The target is a tetratricopeptide repeat protein from Streptococcus, possibly a single domain of a longer chain. Repeats of this family are pairs of helices that stack side by side, and they often serve as docking surfaces for other proteins. The binder is a minibinder of 85 residues built from helices. Everything said here about structure and binding is computed, not measured, so experiments could tell a different story.

Target sequence: MVAYFSEDQLKLSVNNYEQGFLRFKLKRYDDAIGYLKMSLEQAQKTDDLIAQACAYRGLGETYLAMETQDLAKIHLTTALALFVEAGDDLGAEEVKLLIQE

Starting design: MSRSDTMFSYFWAFYQLRRRIRTPEGREELLAFFREIAENIESFSEEEVELLLIYVEDFEDIMGERVDEYAERLRRRLEELRRRQ

Computed backbone of the complex, before any changes:
């Protein structure tokens, strides 16, 4: 029995993740952070580990671009752990490269 | 009917396809998706074209020349929309 809230939260999380990604590419980092935090909050209400990892990665990448290294490392390390737990090898490898920056 | 609902569908599709880009099947699905966007290019607002161009350019580095034509079509359309003021 699937709860209606879980599906809605995942779709909202994906929408906010993509909004954050677009703001990041436009170098509107404060806006990107806002969207990505909403994405994370919504993803955490689901059991989708990849959605959670993507939000953490997005935050980590944005903090890297803002040169806030400590915050970036915390978020990227969390994203890596989630990608590994989910079995998403591509996501894990991409995050490992970002951590080496 | 809302532009937000249309872009939400595209966000969902890009989210799903991004994880399959390393397979030939995923790459062909992405190209078909870009073709659909190009075939309907006049239905998008200036803002929507701007956002779609960001996606196509993001995939250009991975997909190479196969997506160049779609990026150029979106760039031309964006210029057209900006001139209509």
């Amino acid at each position: 029995m699937v709860a209606y809230f879980s599906e809605d939260q995942l779709k909202l999380s994906v929408n906010n993740y993509e909004q954050g990604f677009l703001r990041f590419k436009l170098k509107r980092y404060d806006d990107a952070i806002g969207y990505l935090k909403m994405s994370l909050e919504q993803a955490q209400k689901t059991d989708d580990l990849i959605a959670q990892a993507c939000a953490y990665r997005g935050l980590g990448e944005t903090y890297l671009a803002m040169e806030t290294q400590d915050l970036a490392k915390i978020h990227l390390t969390t994203a890596l752990a989630l990608f590994v737990e989910a079995g998403d090898d591509l996501g894990a490898e991409e995050v490992k490269l970002l951590i080496q920056e | 009917m809302s532009r937000s609902d249309t872009m939400f569908s595209y966000f969902w599709a890009f989210y799903q396809l991004r994880r399959r880009i390393r397979t030939p099947e995923g790459r062909e699905e992405l190209l078909a998706f870009f073709r659909e966007i190009a075939e309907n290019i006049e239905s998008f607002s200036e803002e929507e074209v701007e956002l779609l161009l960001i996606y196509v350019e993001d995939f250009e580095d991975i997909m190479g020349e196969r997506v160049d034509e779609y990026a150029e079509r979106l760039r031309r359309r964006l210029e057209e929309l900006r001139r209509r003021q």

The starting design lays two of its helices, the first and the third, against helices of the target. Along helix 1, the binder's Phe8 rests on the target's Lys11 and Asn15, Phe11 on Glu18, Gln19 and Leu22, and Trp12 on Leu10, Lys11 and Val14. Tyr15 covers the target's Val14 and Tyr17, Arg18 forms a salt bridge with Glu18, and Arg19 lies on Ile50. Just past this helix, Arg22 reaches Leu90. From helix 3, the binder's Leu51 and Ile54 meet the greasy patch around the target's Leu22, with Ile54 also touching Lys25 and Leu26. Tyr55 hydrogen-bonds to Glu18 and covers Phe21 and Leu22, while Asp58 touches Phe21 and pairs with Lys25. The site is therefore mixed: a hydrophobic strip with charged residues along it. Each variant below is compared with the reference, meaning the best design so far.

The first variant makes one change, W12Y, in the middle of helix 1. It ranks lower than the reference. Trp12 covers the target's Leu10, Lys11 and Val14, whereas the model no longer places the variant with confidence, so no contacts can be assigned to Tyr12. A likely reason is size: tyrosine is aromatic too, but has less surface to bury. The reference stays as it was.

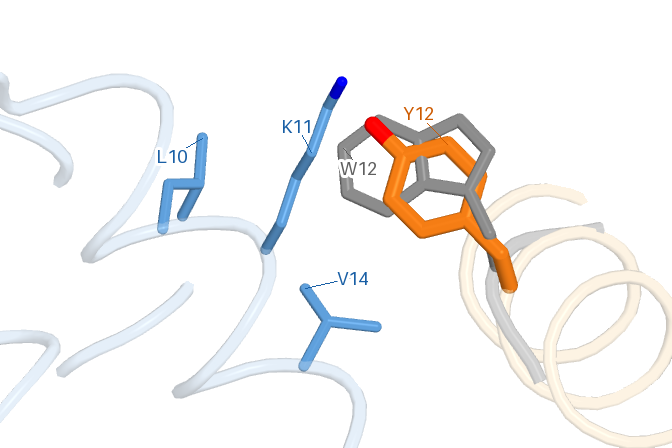
Close-up of W12Y, with the old side chain in gray, the new one in orange and the target's Leu10, Lys11 and Val14 in blue. These views use one predicted model apiece and draw its polar contacts as dashes; a bond that most other predictions lack is treated as absent in the text.

Next comes Y15I, one turn further along the same helix. Predicted affinity is far lower. Tyr15 lies over the target's Val14 and Tyr17, and with isoleucine there the predicted placement becomes unreliable. Isoleucine is hydrophobic but lacks an aromatic ring, which may be what this spot misses. The change is dropped.

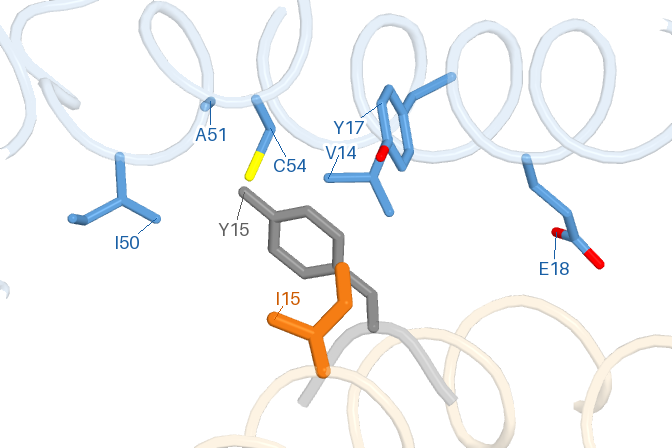
Close-up of Y15I, with the target's Val14, Tyr17, Glu18, Ile50, Ala51 and Cys54.

Three changes come together in the following variant: F8L and Y15H on helix 1, and Y55S on helix 3. It ranks below the reference. In the reference, Phe8 touches the target's Lys11 and Asn15, Tyr15 covers Val14 and Tyr17, and Tyr55 both hydrogen-bonds to Glu18 and covers Phe21 and Leu22. The variant has no dependable pose to compare. All three new side chains are smaller, so lost buried surface is a plausible cause, though the share of each change is unknown. The reference is kept.

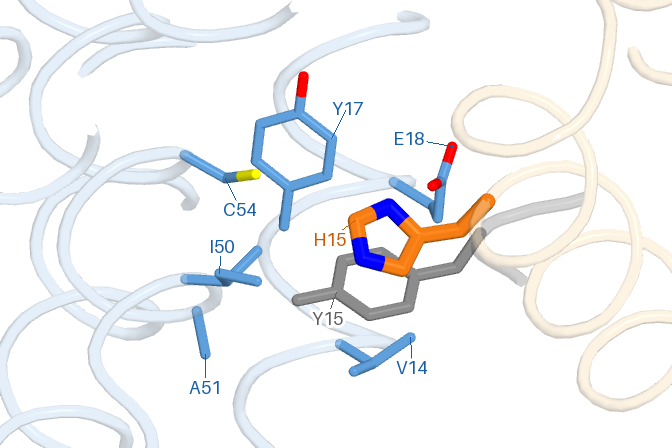
Close-up of Y15H, laid onto the reference's pose, with the target's Val14, Tyr17, Glu18, Ile50, Ala51 and Cys54.

Position 15 is changed again, alone, in Y15W. This time predicted affinity is higher, and the variant becomes the new reference. Trp15 keeps the contacts with the target's Val14 and Tyr17 and adds Ala51 and Cys54. The larger aromatic surface probably lets one side chain cover more of the hydrophobic strip.

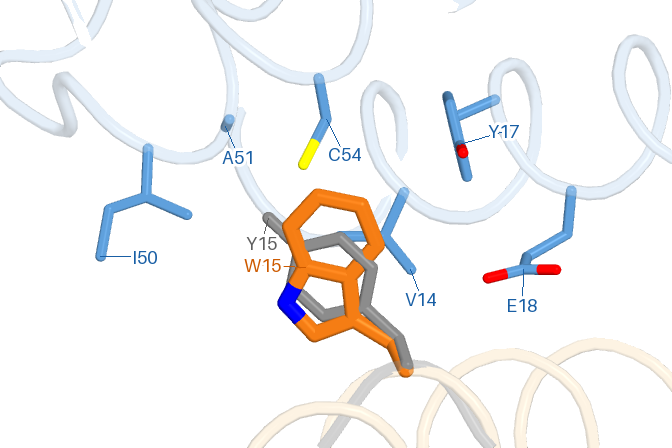
Close-up of Y15W, with the target's Val14, Tyr17, Glu18, Ile50, Ala51 and Cys54.

With Trp15 in place, the next variant combines F8L, R19Q and Y55E. It ranks far lower. Leu8 still touches the target's Asn15, and Gln19 rests on Ile50, which Arg19 only grazed. The clearest difference is at position 55, where the tyrosine's hydrogen bond to Glu18 gives way to a second negative charge beside it. Repulsion between the two glutamates is a reasonable inference, but the changes were not separated. Elsewhere, Phe11 loses Gln19 and Trp15 loses Cys54. Nothing is carried forward.

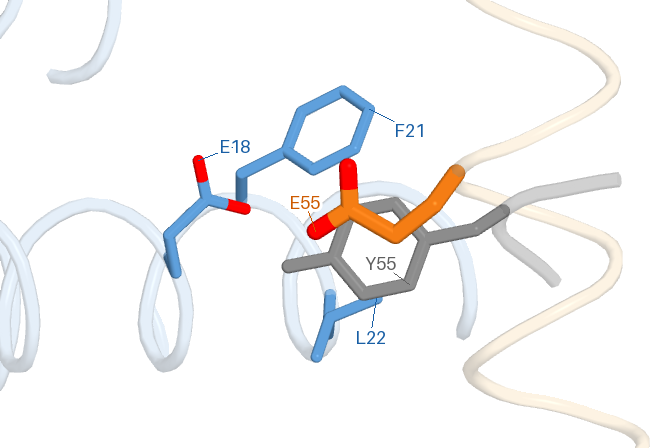
Close-up of Y55E, with the target's Glu18, Phe21 and Leu22.

Another triple follows: R18S on helix 1, with L51I and D58Q on helix 3. Predicted affinity drops far below that of the reference. There, Arg18 pairs with the target's Glu18, Leu51 touches Leu22, and Asp58 touches Phe21 and pairs with Lys25. The variant's own pose is too uncertain to read. Serine and glutamine are both uncharged, so neither salt bridge could form, which may account for much of the loss. The reference is unchanged.

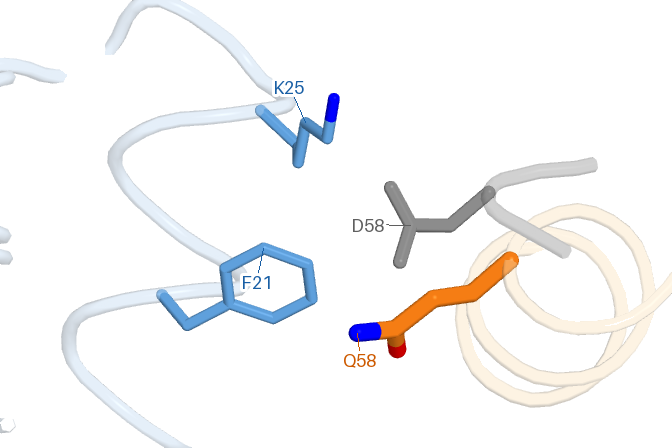
Close-up of D58Q, with the target's Phe21 and Lys25.

The next variant carries F11N, R22K and I54Q. It, too, ranks far lower. In the reference, Phe11 spans the target's Asn15, Glu18, Gln19 and Leu22, Arg22 touches Leu90 and pairs with Glu94, and Ile54 covers Leu22, Lys25 and Leu26. With the changes, the model settles on no trustworthy arrangement. Two hydrophobic side chains have become polar amides, a poor match for neighbors such as Leu22 and Leu26, although the lysine's part cannot be ruled out. All three changes are discarded.

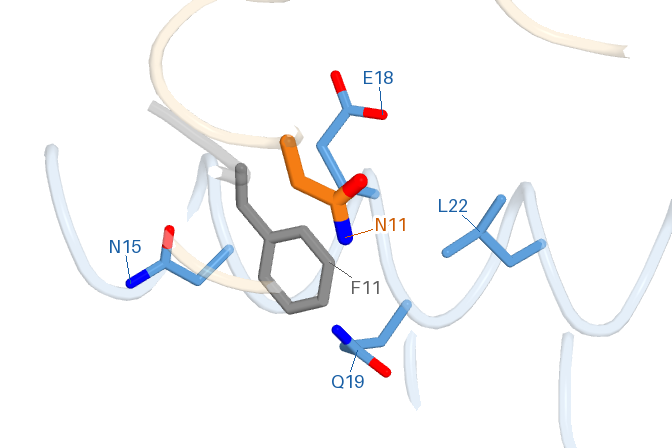
Close-up of F11N, with the target's Asn15, Glu18, Gln19 and Leu22.

W12I, W15A and L51I are then tried together. The result is a far lower predicted affinity. Trp12 and Trp15 between them cover the target's Leu10, Lys11, Val14, Tyr17, Ala51 and Cys54, and Leu51 touches Leu22; the variant gives no firm pose in which to look for replacements. Removing two large aromatic side chains probably strips away much of the buried surface. The reference holds.

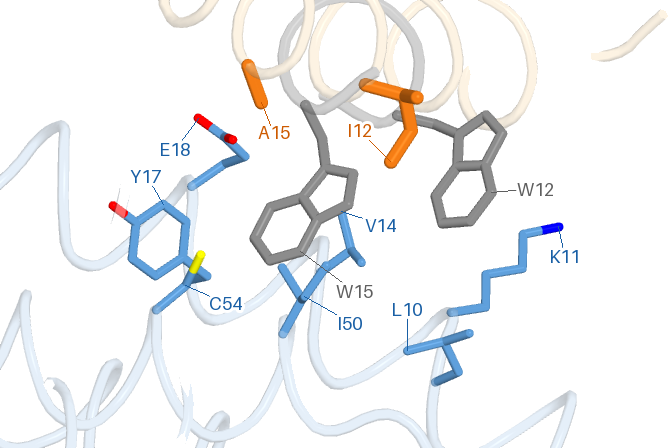
Close-up of W15A and W12I, with the target's Leu10, Lys11, Val14, Tyr17, Glu18, Ile50 and Cys54.

The following variant joins R20K on helix 1, L51A on helix 3 and R66L on helix 4. It ranks higher, and all three changes pass into the new reference. Only position 51 meets the target, and Ala51 still touches Leu22 there despite being smaller. Positions 20 and 66 have no steady contact before or after. The contacts therefore do not explain the gain, nor show which change brings it.

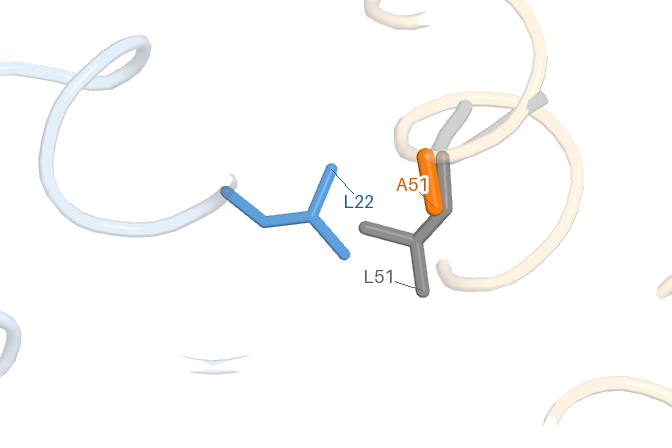
Close-up of L51A, with the target's Leu22.

Three more changes are made away from the target: D5E near the start of helix 1, E28Q on helix 2 and F44Y in a loop. Predicted affinity is higher again, and the set is carried into the reference. None of these residues steadily touches the target, with either side chain. The binder's Ile54 does gain a contact with Phe21, but nothing visible links that to a particular change, so the cause stays open.

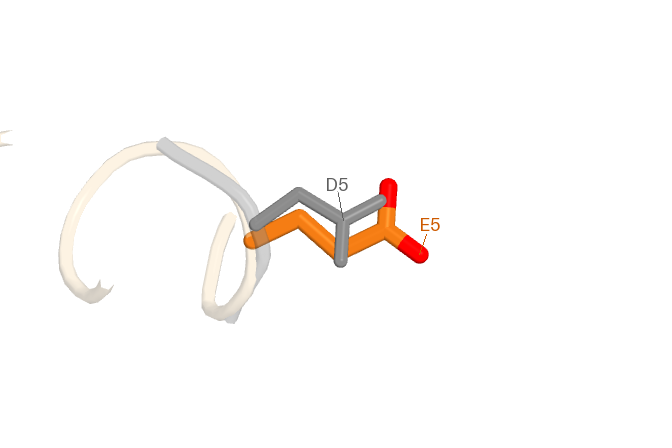
Close-up of D5E, where no target residue is close enough to be drawn.

Back at the interface, one variant combines F8L, R19K and D58N. It ranks far below the reference. Leu8 keeps the target's Asn15, Lys19 has only a marginal hold on Ile50, and Asn58 still touches Phe21 but no longer pairs with Lys25. Phe11 also loses Asn15. Asparagine is close to aspartate in size but has no charge, so the missing salt bridge is a likely contributor, not a proven one. The reference remains in place.

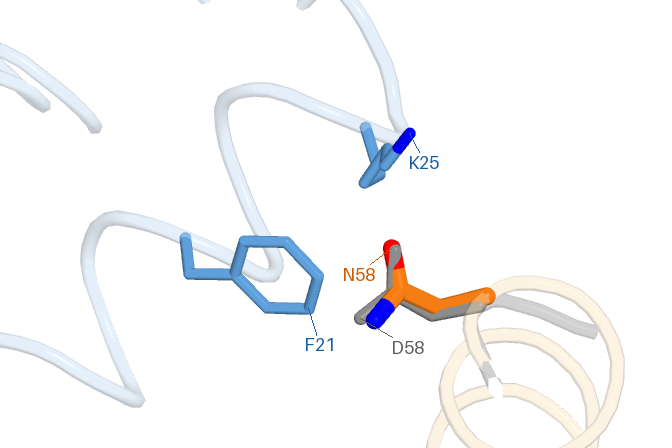
Close-up of D58N, with the target's Phe21 and Lys25.

F8W, R18Q and R19K make up the next variant. Its predicted affinity is far lower. Trp8 still touches the target's Asn15 and Lys19 still lies on Ile50, but Gln18 has no steady contact where Arg18 paired with Glu18. Phe11 loses both Asn15 and Gln19. The lost charge at position 18 is one plausible reason; the bulkier side chain at position 8 may be another. None of the three is kept.

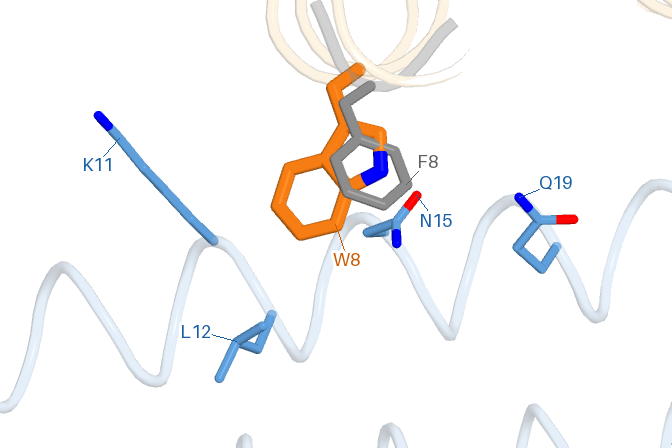
Close-up of F8W, with the target's Lys11, Leu12, Asn15 and Gln19.

A further group pairs W15F and R18A on helix 1 with E65P on helix 4. It falls far down the ranking. The reference has Trp15 over the target's Val14, Tyr17, Ala51 and Cys54, and Arg18 paired with Glu18, whereas the variant's position on the target cannot be trusted. Phenylalanine is smaller than tryptophan and alanine cannot pair with Glu18, but proline can also disturb a helix, so the blame cannot be assigned. The reference does not move.

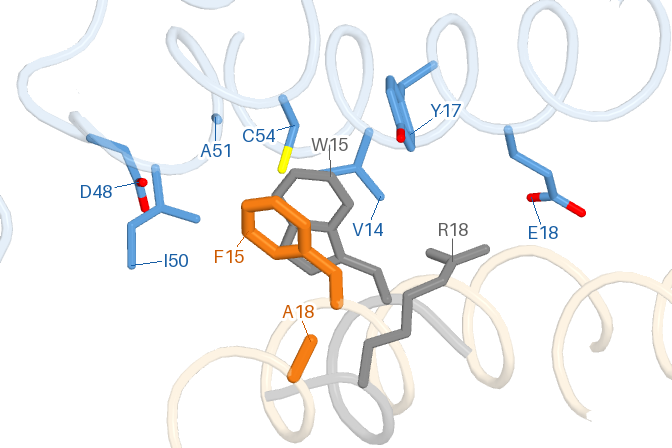
Close-up of W15F and R18A, with the target's Val14, Tyr17, Glu18, Asp48, Ile50, Ala51 and Cys54.

S43R is a single change on helix 2. It leaves predicted affinity about level with the reference. Neither serine nor arginine has a steady contact with the target, which fits the small effect. The serine stays.

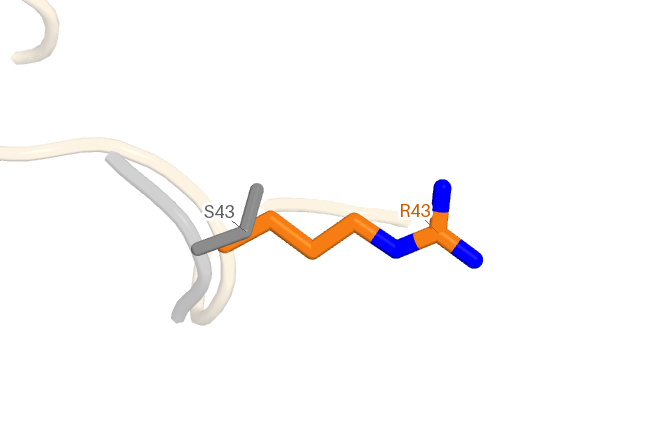
Close-up of S43R, where no target residue is close enough to be drawn.

The next variant brings R19E, E50R and I54M. It ranks far lower. Arg19 lies on the target's Ile50, Glu50 only brushes Leu26, and Ile54 covers Phe21, Leu22, Lys25 and Leu26; after the changes no pose is predicted with confidence. Two charges have switched sign, which may upset the electrostatics around the site, but methionine's effect is not isolated. The reference is retained.

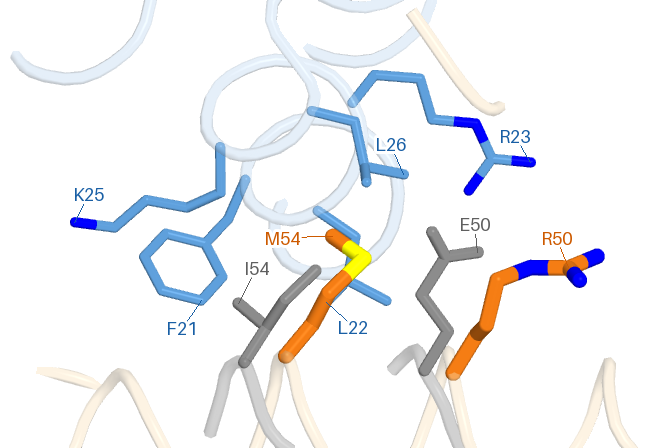
Close-up of I54M and E50R, laid onto the reference's pose, with the target's Phe21, Leu22, Arg23, Lys25 and Leu26.

W15K returns to position 15 as a lone change. Predicted affinity is far lower. Trp15 covers the target's Val14, Tyr17, Ala51 and Cys54, and with lysine the modelled complex loses its definition. A charged, flexible chain is probably a poor substitute for an aromatic one on this largely hydrophobic patch. Trp15 stays.

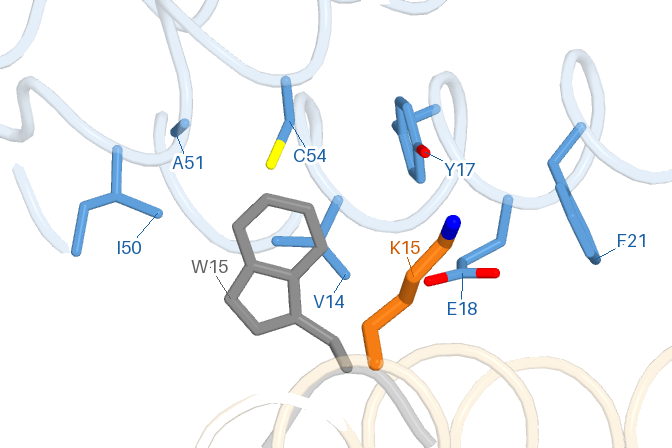
Close-up of W15K, laid onto the reference's pose, with the target's Val14, Tyr17, Glu18, Phe21, Ile50, Ala51 and Cys54.

Finally, P24E alters the start of helix 2. It ranks about the same as the reference. The position has no steady contact with the target before or after, so little change is unsurprising. Proline is kept.

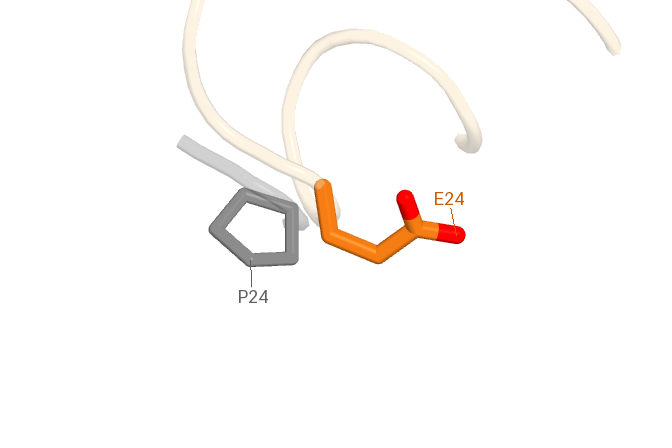
Close-up of P24E, where no target residue is close enough to be drawn.

The best design overall is thus the reference that carries Y15W, R20K, L51A, R66L, D5E, E28Q and F44Y, and it ranks far above the starting design.

Best design: MSRSETMFSYFWAFWQLRRKIRTPEGRQELLAFFREIAENIESYSEEEVEALLIYVEDFEDIMGELVDEYAERLRRRLEELRRRQ

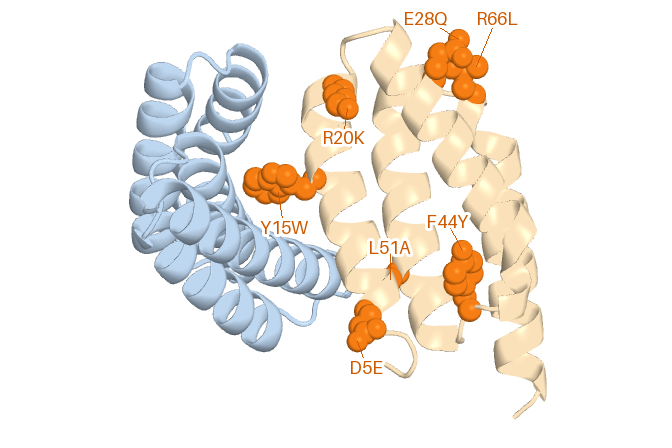
The whole complex, with the target in pale blue, the binder in pale orange and the side chains that differ from the starting design as orange spheres.

What the predictions favor for this target is a binder with broad aromatic side chains on helix 1 and a mix of hydrophobic and charged ones on helix 3. The evidence is firmest at position 15, where tryptophan beats tyrosine, and isoleucine and lysine each fail alone; the smaller histidine, alanine and phenylalanine appear only in losing groups. At position 12, tryptophan is preferred to tyrosine. Phe8, Phe11, Ile54 and Tyr55 also look worth keeping, since every group that replaces one of them ranks lower, though none was tested alone. Position 51 accepts alanine within a winning group, so a large side chain does not seem essential there.

Charge appears to matter at the edges. Arg18 facing the target's Glu18, and Asp58 facing Lys25, are best left able to pair, and a negative charge at position 55, beside Glu18, is best avoided. Arg19 and Arg22 are sensible to retain, with the same caution about grouped changes. Away from the interface, single changes at positions 24 and 43 make little difference, while two groups including distant changes rank higher for reasons the contacts do not reveal.